Designing an antibody Fv against a tail assembly chaperone

Target, a tail assembly chaperone from unclassified Caudoviricetes: MDDNVTQFRDTNVNRYGQDRPAAIPDFPVQIGDSPVVNVHEPDAGTVMDIEEATTTRAVLQLFFGDDYADIEEHLNSLHPTVLVDLAGDLSRHFKLNATQTRVNRAERRRQQRAR

Starting Fv, with VH and VL each numbered sequentially: VH: EVKLEESGGGLVQPGGSMKLSCAASGFTFRKNKMDWVRQSPEKGLEWVAEIRRQSGEIAIHYAESVKGRFTVSRDDSKSSVYLQMNSLRAEDTGIYYCSGTPFQYWGQGTLVTVSA VL: QVVLTQSPGIMSASPGEKVTITCSASSSVRDVYWFQQKPGTSPKLWIYSTNLLASGVPARFRGSGSGTSYSLTISRMEAEDAATYYCQQKSGNIRTFGGGTKLEIK

Predicted starting complex, target first:
Amino acid sequence: MDDNVTQFRDTNVNRYGQDRPAAIPDFPVQIGDSPVVNVHEPDAGTVMDIEEATTTRAVLQLFFGDDYADIEEHLNSLHPTVLVDLAGDLSRHFKLNATQTRVNRAERRRQQRAR
Amino acid sequence: EVKLEESGGGLVQPGGSMKLSCAASGFTFRKNKMDWVRQSPEKGLEWVAEIRRQSGEIAIHYAESVKGRFTVSRDDSKSSVYLQMNSLRAEDTGIYYCSGTPFQYWGQGTLVTVSA
Amino acid sequence: QVVLTQSPGIMSASPGEKVTITCSASSSVRDVYWFQQKPGTSPKLWIYSTNLLASGVPARFRGSGSGTSYSLTISRMEAEDAATYYCQQKSGNIRTFGGGTKLEIK
């Protein structure tokens, strides 16, 4: 009757957040003689912000958070390809493939056209 | 070897002014941010201000307790950072440290005493 | 403004004893830094980014935590560990310190 229907409706809920996956290890970074800054696994909100970011700077700001300021001038002095590689390494380490997959795909297409 | 050395502390009356200096060596001064931190028995360690570069320009931030009264500046050619303190109050009494990158390196501190 | 509350304010420990010092934040922070200070000396960066030991820090020290709850642990107290320990956080461009924990040797 209503009790059975009510209990059946409650069991149809798709529930998330009950179990936590294993944490991905931190990613320590040093740029020349900069401080070592430790990048922690981003939360889901930060991941969504990274996926929406349109510049390498925005991606790095999101990964480094408040630590970005401590290494900003060291980052600014890097060769552009090293900067892109760092952003890619962070994304691969934390298993965040959408933006970096698009960047890697575009780079491969440029290399193929140059042949 | 990294070295930081503060100077300019001393006795000053309430409402007075004082300028602290910090000379740095042994690291890439221009690229690294510098901080002022003070210490008193009542409050322990208290961050005062930072000065760094952001997109090639100087960026400065202050603790609310000193904003409007203190001014931080740097001279990269002399590897030096400065703290101009105006309208001093008794609660500004303490040991003032400069620190670099972030807080890996500390000077010995210079004592500021604000007392009538 | 994020307030850091350290506990305890003062404690004593015997050689070989496990020591835990806590740092609670009034709102979530990304990381906590720890500083050691002995009388008459400047603070020293001891643990950065919550869990990375600074150069020269003995392996008996450990940092941990997330969100609003952080700790510094000494697995086996030694006499040289007697000092005051401060936690610090950064939120935006503003830094705040905890009130300190004075650790004494028995």
């Amino acid at each position: 009757m209503d009790d059975n229907v009510t209990q059946f409706r409650d069991t149809n809920v798709n529930r998330y957040g009950q179990d936590r996956p294993a944490a991905i290890p931190d990613f320590p970074v040093q740029i020349g003689d900069s401080p070592v800054v430790n990048v922690h696994e981003p939360d889901a909100g930060t991941v969504m912000d990274i996926e929406e970011a349109t510049t390498t700077r925005a991606v790095l700001q999101l990964f480094f958070g408040d630590d970005y300021a401590d290494i900003e001038e060291h980052l600014n002095s890097l060769h552009p390809t090293v900067l892109v590689d760092l952003a890619g390494d962070l994304s691969r380490h934390f298993k965040l493939n959408a933006t970096q997959t698009r960047v890697n795909r575009a780079e491969r297409r440029r290399q193929q056209r140059a042949r | 070897e990294v070295k930081l050395e503060e100077s300019g502390g001393g006795l000053v009356q309430p409402g007075g002014s004082m300028k602290l200096s910090c000379a740095a060596s042994g690291f890439t001064f221009r690229k690294n941010k510098m901080d002022w931190v003070r210490q008193s028995p009542e409050k322990g360690l208290e961050w005062v201000a930072e000065i760094r570069r952001q997109s090639g320009e100087i960026a400065i931030h202050y603790a609310e307790s000193v904003k409007g009264r203190f001014t931080v500046s740097r001279d990269d050619s002399k590897s030096s950072v400065y703290l101009q303190m105006n309208s001093l109050r008794a609660e500004d009494t303490g040991i003032y440290y400069c620190s670099g990158t972030p807080f890996q390196y500390w000077g010995q501190g210079t004592l500021v005493t604000v007392s009538a | 403004q994020v307030v850091l509350t350290q506990s305890p304010g003062i404690m004593s420990a015997s050689p070989g004893e496990k020591v835990t010092i806590t740092c609670s934040a009034s709102s979530s922070v990304r990381d906590v830094y720890w500083f050691q200070q002995k009388p008459g000396t400047s603070p020293k960066l001891w643990i950065y980014s919550t869990n990375l030991l600074a150069s020269g820090v003995p392996a008996r020290f450990r940092g941990s935590g997330s969100g609003t709850s952080y700790s510094l642990t000494i697995s086996r107290m030694e006499a040289e560990d007697a000092a005051t320990y401060y936690c610090q956080q950064k939120s935006g461009n503003i830094r705040t310190f905890g009130g300190g924990t004075k650790l004494e040797i028995k």

All structures, and all verdicts on whether a change helps, harms or preserves binding, are computed rather than measured.

1. Problem: What does VH S55Y, in CDR-H2, do to binding? Solution: It is predicted to diminish binding. The serine only grazes target E72 and E73, and the tyrosine variant cannot be placed reliably on the target. A bulky ring may fit poorly beside this acidic helix, though there are no new contacts to confirm that. The starting design remains the baseline.

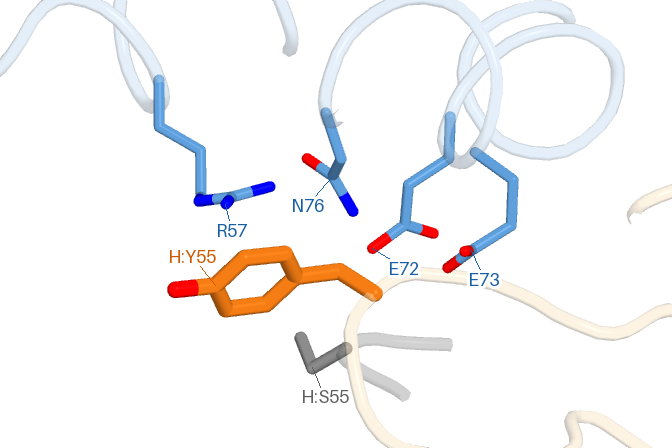
VH S55Y is overlaid on the baseline pose near target E72, E73 and N76, with the old side chain gray, the new one orange and target residues blue. Throughout, dashed lines are the polar contacts of just the one model drawn; the text goes by what most predictions agree on, which may be fewer bonds.

2. Problem: How does the design fare with VL D31Y in CDR-L1 and VL Y48R in the framework? Solution: Predicted affinity falls sharply, and the pair is dropped. In the baseline, VL D31 hydrogen-bonds to and rests against target H40, while VL Y48 lies against target V36. The variant has no dependable pose. Crowding near the histidine or a charge beside the nonpolar valine could be responsible, but this round cannot separate them.

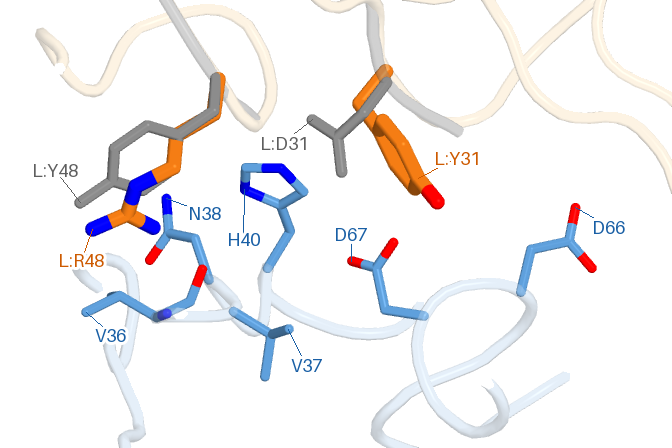
VL D31Y and Y48R are overlaid on the baseline pose beside target V36, N38, H40 and D67.

3. Problem: VH Q54H puts a histidine in CDR-H2. What follows? Solution: Predicted affinity stays about the same. Glutamine makes only glancing contact with target E72 and E73, whereas histidine sits against E72 and hydrogen-bonds to it. The new bond may merely repay the cost of displacing water from the carboxylate. The baseline keeps glutamine.

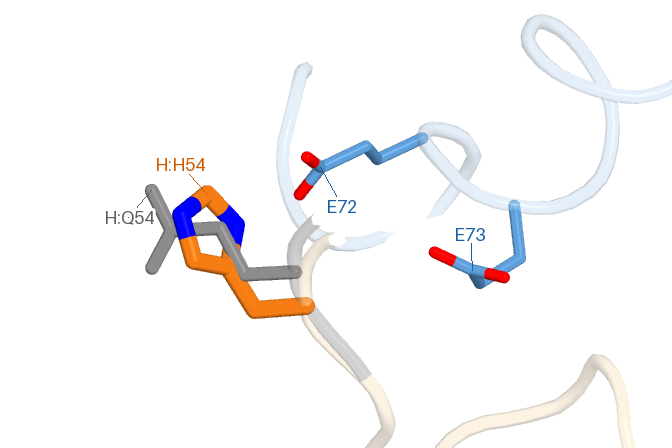
VH Q54H is shown with target E72 and E73.

4. Problem: What is the effect of VH T101R, in CDR-H3? Solution: The predicted effect is roughly neutral, so threonine stays. Threonine scarcely reaches target P35, while arginine leans on that proline and hydrogen-bonds to the backbone of target D33 and S34. Immobilizing such a long, flexible side chain may cost as much as those contacts provide.

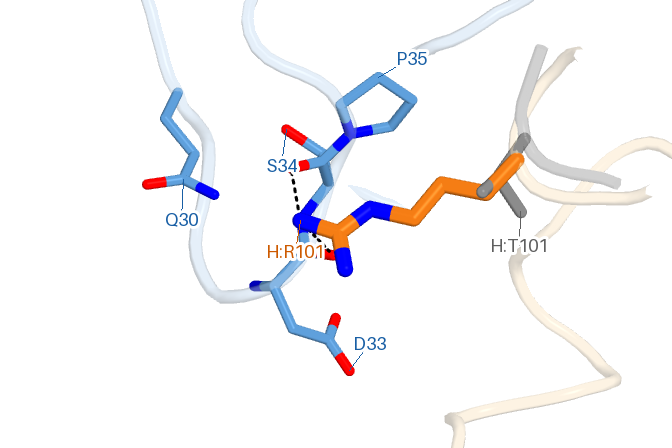
VH T101R is shown with target Q30, D33, S34 and P35.

5. Problem: What happens when VH T101H in CDR-H3 accompanies VL R95K in CDR-L3? Solution: The pair is predicted to boost binding and enters the baseline. Where threonine only brushes target P35, VH H101 fits against target S34 and P35 and hydrogen-bonds to the D33 backbone. VL K95 loses the arginine's salt bridge to target D70 and finds no stable partner. Nearby, VL K90 gains a salt bridge to target D67, while VL K90 and G92 lose their hydrogen bonds to target D66. The compact ring may suit the target loop, but neither change can be credited alone.

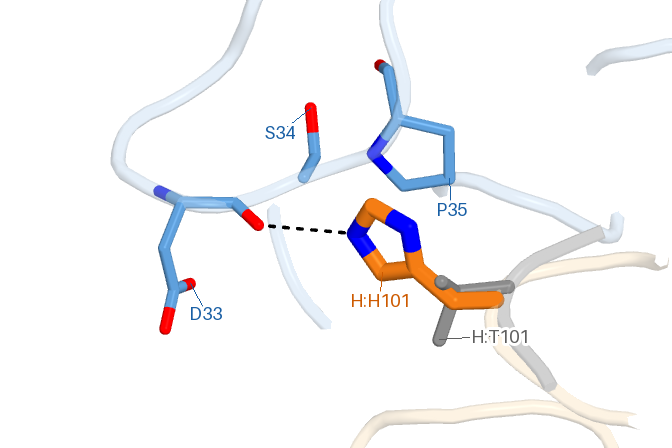
VH T101H is shown with target D33, S34 and P35.

6. Problem: How does binding respond to VL R30Y, in CDR-L1? Solution: The predicted effect is strongly negative, and arginine stays. In the current baseline it hydrogen-bonds to the backbone of target L62; with tyrosine, no trustworthy pose emerges. Arginine's reach, hydrogen-bond donors and positive charge probably suit this region of backbone carbonyls and acidic side chains better than a neutral ring does.

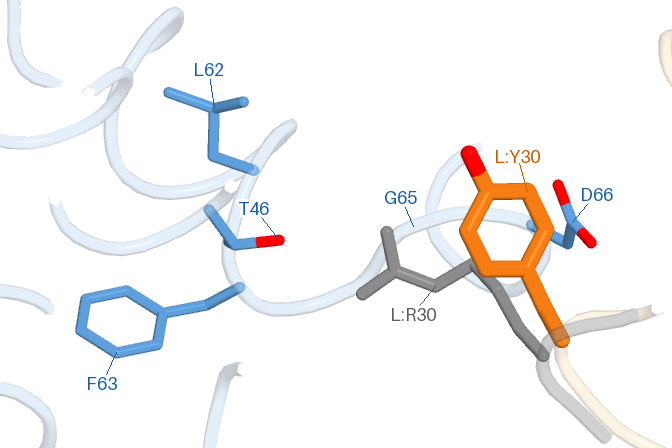
VL R30Y is overlaid on the baseline pose near target L62, F63, G65 and D66.

7. Problem: What if VL R30Y comes with the framework change VL Y48T? Solution: Predicted affinity falls steeply, leaving the baseline as it is. The changes remove the arginine that bonds to the target L62 backbone and the ring that rests on target V36, and the variant's placement is uncertain. VL R30Y alone already causes a large predicted loss, so this round says little about the threonine.

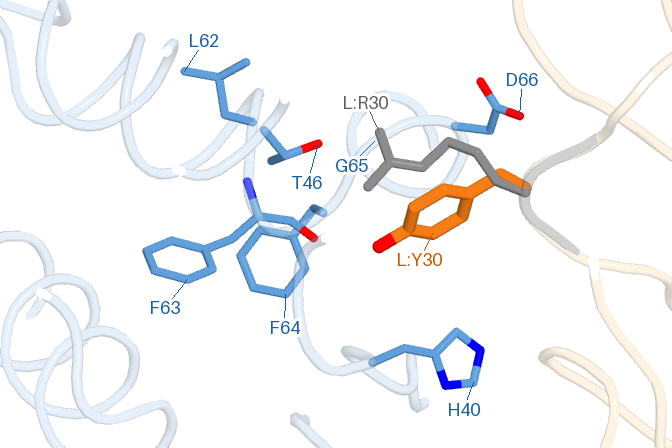
VL R30Y is overlaid on the baseline pose among target H40, L62, F63, F64 and D66.

8. Problem: Where does VL S91A, in CDR-L3, leave the design? Solution: Predicted binding is essentially unchanged. Serine and alanine alike only skim target D66, which suggests that the hydroxyl contributes little to the interface. The change is not carried forward.

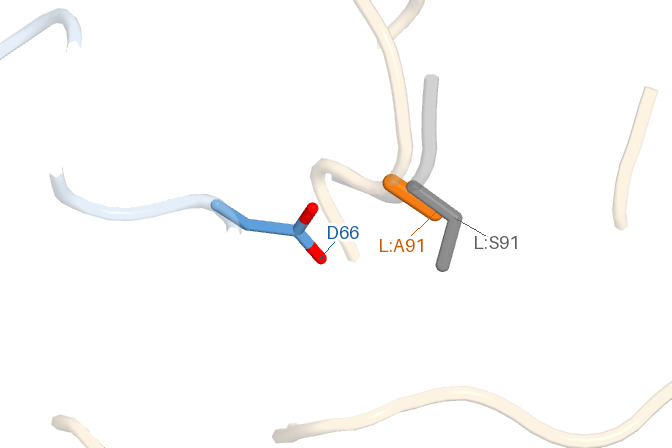
VL S91A is shown beside target D66.

9. Problem: What comes of combining VL D31A in CDR-L1 with VL N51D in CDR-L2? Solution: The combination is predicted to diminish binding and is set aside. Alanine at VL 31 removes a negative charge close to target D67 but gives up the hydrogen bond to target H40, which now bonds to VL S49. VL N51 hydrogen-bonds to target D26 and N38; aspartate keeps only the N38 bond and brings its own negative charge near D26. Lost bonds and new repulsion plausibly outweigh the relief, though each change's share is unknown.

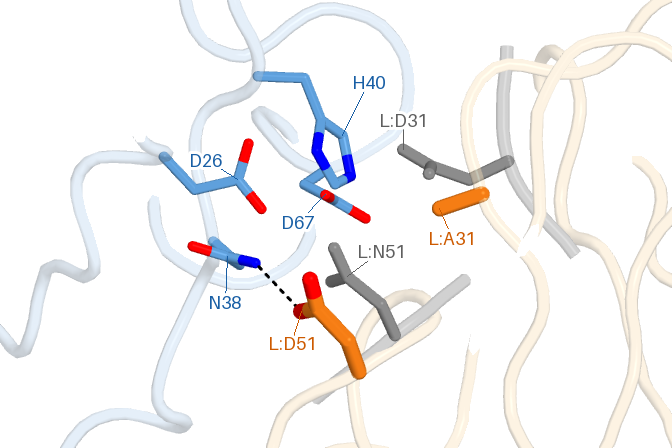
VL N51D and D31A are shown with target D26, N38, H40 and D67.

10. Problem: How does VL K90N, in CDR-L3, affect binding? Solution: Predicted affinity falls by a wide margin, so lysine is retained. It forms salt bridges with target D67 and D70, and the asparagine variant yields no reliable pose. A short, neutral amide probably cannot replace a positive charge reaching between these carboxylates.

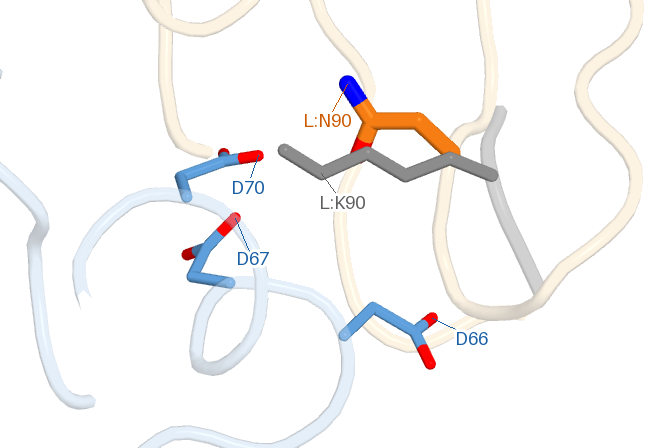
VL K90N is overlaid on the baseline pose near target D66, D67 and D70.

11. Problem: VH R53K exchanges one basic residue for another in CDR-H2. What is the result? Solution: Predicted affinity holds roughly level, and the baseline keeps arginine. Arginine lies against target E73, which lysine hardly reaches. VH K31 also loses its contact with target E73 and its hydrogen bond to target S77, and VL S49 no longer rests on target N38. The contacts do not explain why these losses matter so little.

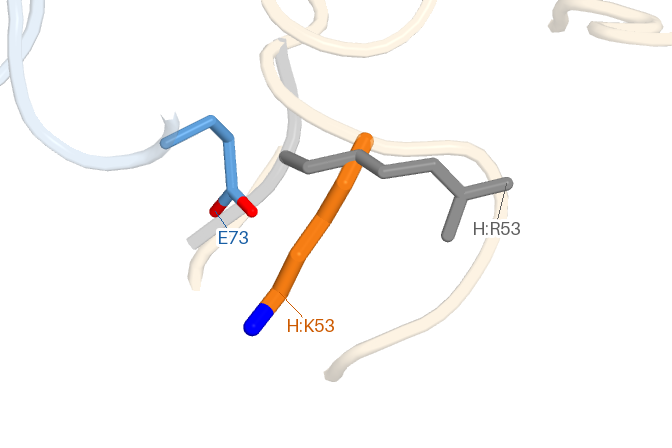
VH R53K is shown beside target E73.

12. Problem: What do VH R52K in CDR-H2 and VH H101Q in CDR-H3 do together? Solution: Their predicted effect is negative, and neither is kept. In the baseline, VH R52 touches target A69 and forms a salt bridge with E72, while VH H101 bonds to the target D33 backbone and nestles against S34 and P35. The variant cannot be positioned with confidence. Lysine retains the charge and glutamine can still hydrogen-bond, so side-chain shape may matter at one or both sites.

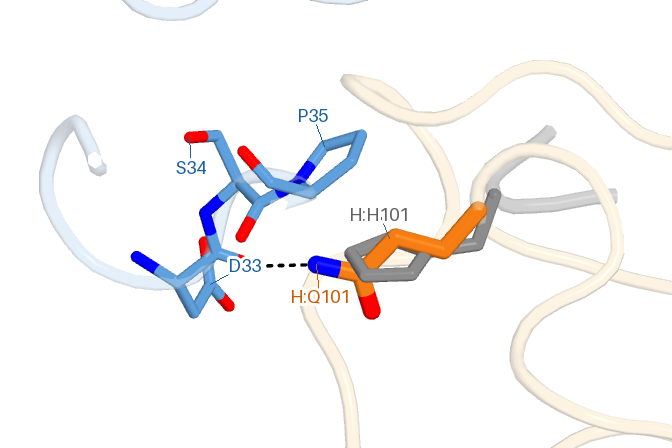
VH H101Q is shown with target D33, S34 and P35.

13. Problem: How do VL D31I and VL Y33N, both in CDR-L1, alter binding? Solution: They are predicted to diminish it greatly, and the baseline stands. VL D31 hydrogen-bonds to target H40, and VL Y33 to target D67. Isoleucine's side chain cannot hydrogen-bond, and asparagine may be too short to stand in for tyrosine. With no dependable pose and neither change tested alone, that explanation is tentative.

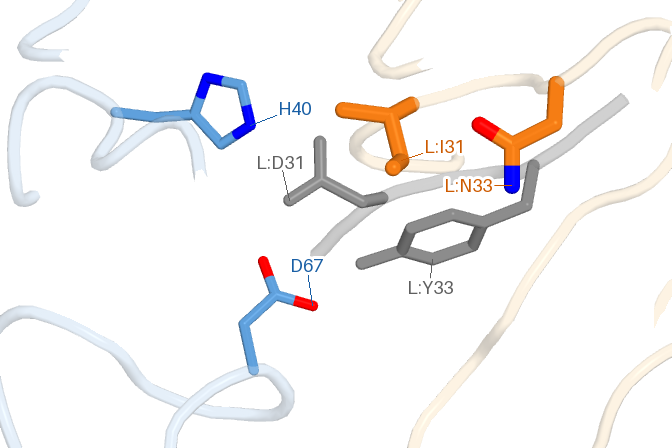
VL D31I and Y33N are shown with target H40 and D67.

14. Problem: What does the framework change VL Y48N do? Solution: Predicted affinity rises, and the change joins the baseline. Tyrosine rests against target V36, whereas asparagine hydrogen-bonds to that residue's backbone. A small amide seems well matched to the main chain here. The earlier arginine and threonine at this position each come with another change, so their results do not show that the ring is needed.

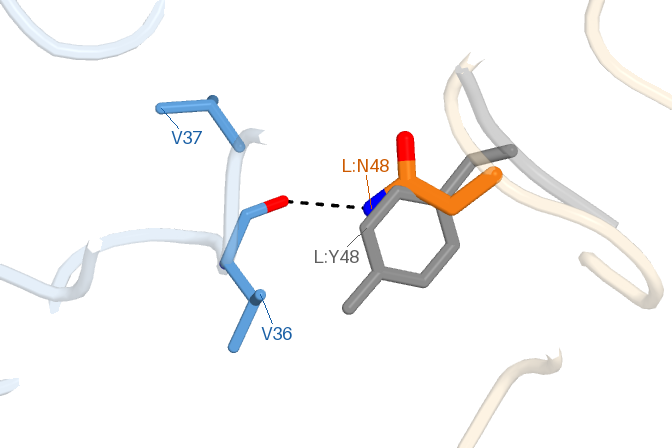
VL Y48N is shown with target V36 and V37.

15. Problem: How does the design respond to VH P102W, in CDR-H3? Solution: The predicted effect is positive, and this variant becomes the baseline. Tryptophan preserves proline's packing against target P35 and D70 and adds a hydrogen bond to D70, plausibly because indole offers both a broad face and an NH donor. Elsewhere, VH R52 gains a salt bridge to target D70, VH S55 a hydrogen bond to target E72, and the VH G56 backbone another to target E73. VH T28 loses its bond to target D33, and VH K31 its packing against target E73 and H74. The benefit may therefore partly reflect a wider rearrangement.

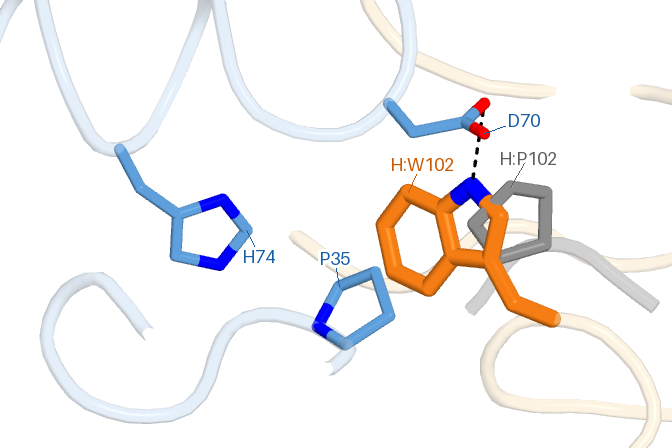
VH P102W is shown with target P35, D70 and H74.

16. Problem: What is the outcome of VL G92R, in CDR-L3? Solution: Predicted affinity barely moves, so glycine stays. Both residues make only marginal contact with target D66. A positive charge near an acidic residue apparently adds little when no salt bridge forms.

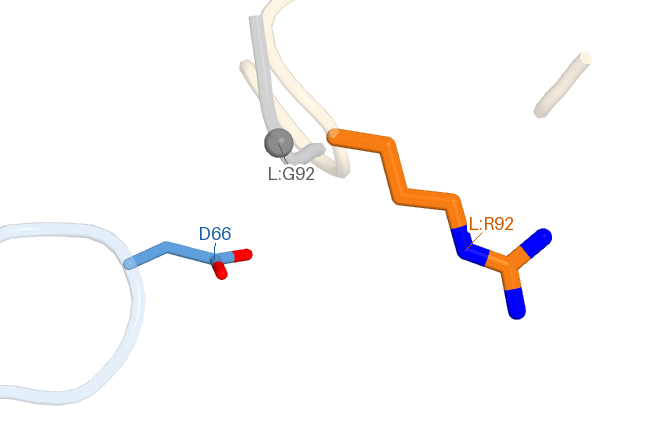
VL G92R is shown beside target D66.

The best design overall carries VH T101H and P102W with VL Y48N and R95K. Its predicted binding is far better than that of the starting design, and its interface is modelled with moderate confidence.

Final Fv: VH: EVKLEESGGGLVQPGGSMKLSCAASGFTFRKNKMDWVRQSPEKGLEWVAEIRRQSGEIAIHYAESVKGRFTVSRDDSKSSVYLQMNSLRAEDTGIYYCSGHWFQYWGQGTLVTVSA VL: QVVLTQSPGIMSASPGEKVTITCSASSSVRDVYWFQQKPGTSPKLWINSTNLLASGVPARFRGSGSGTSYSLTISRMEAEDAATYYCQQKSGNIKTFGGGTKLEIK

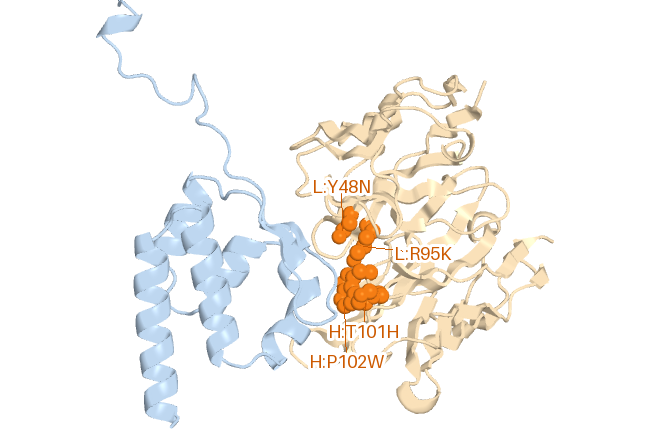
The whole final complex shows the target in pale blue and the binder in pale orange, with side chains that differ from the start as orange spheres.

The predictions favor a binder that meets the target's acidic helix with well-placed positive charges and hydrogen-bond donors. The clearest cases are VL K90, which bridges target D67 and D70, and VL R30, which in the final model pairs with target D67 and bonds to the F63 and F64 backbone. Tryptophan is favored over proline at VH 102, against target P35 and D70, and asparagine over tyrosine at VL 48, beside the target V36 backbone.

Paired changes give less direct support for histidine at VH 101 by target D33, arginine at VH 52 by target D70, aspartate at VL 31 by target H40, and a neutral amide at VL 51 by target D26 and N38. The predictions argue against trading away the charge at VL 30 or VL 90, against tyrosine at VH 55 and, more tentatively, against nonpolar or aromatic residues at VL 31 or an acid facing target D26. They also give little reason to keep a change merely because it adds a contact or a positive charge.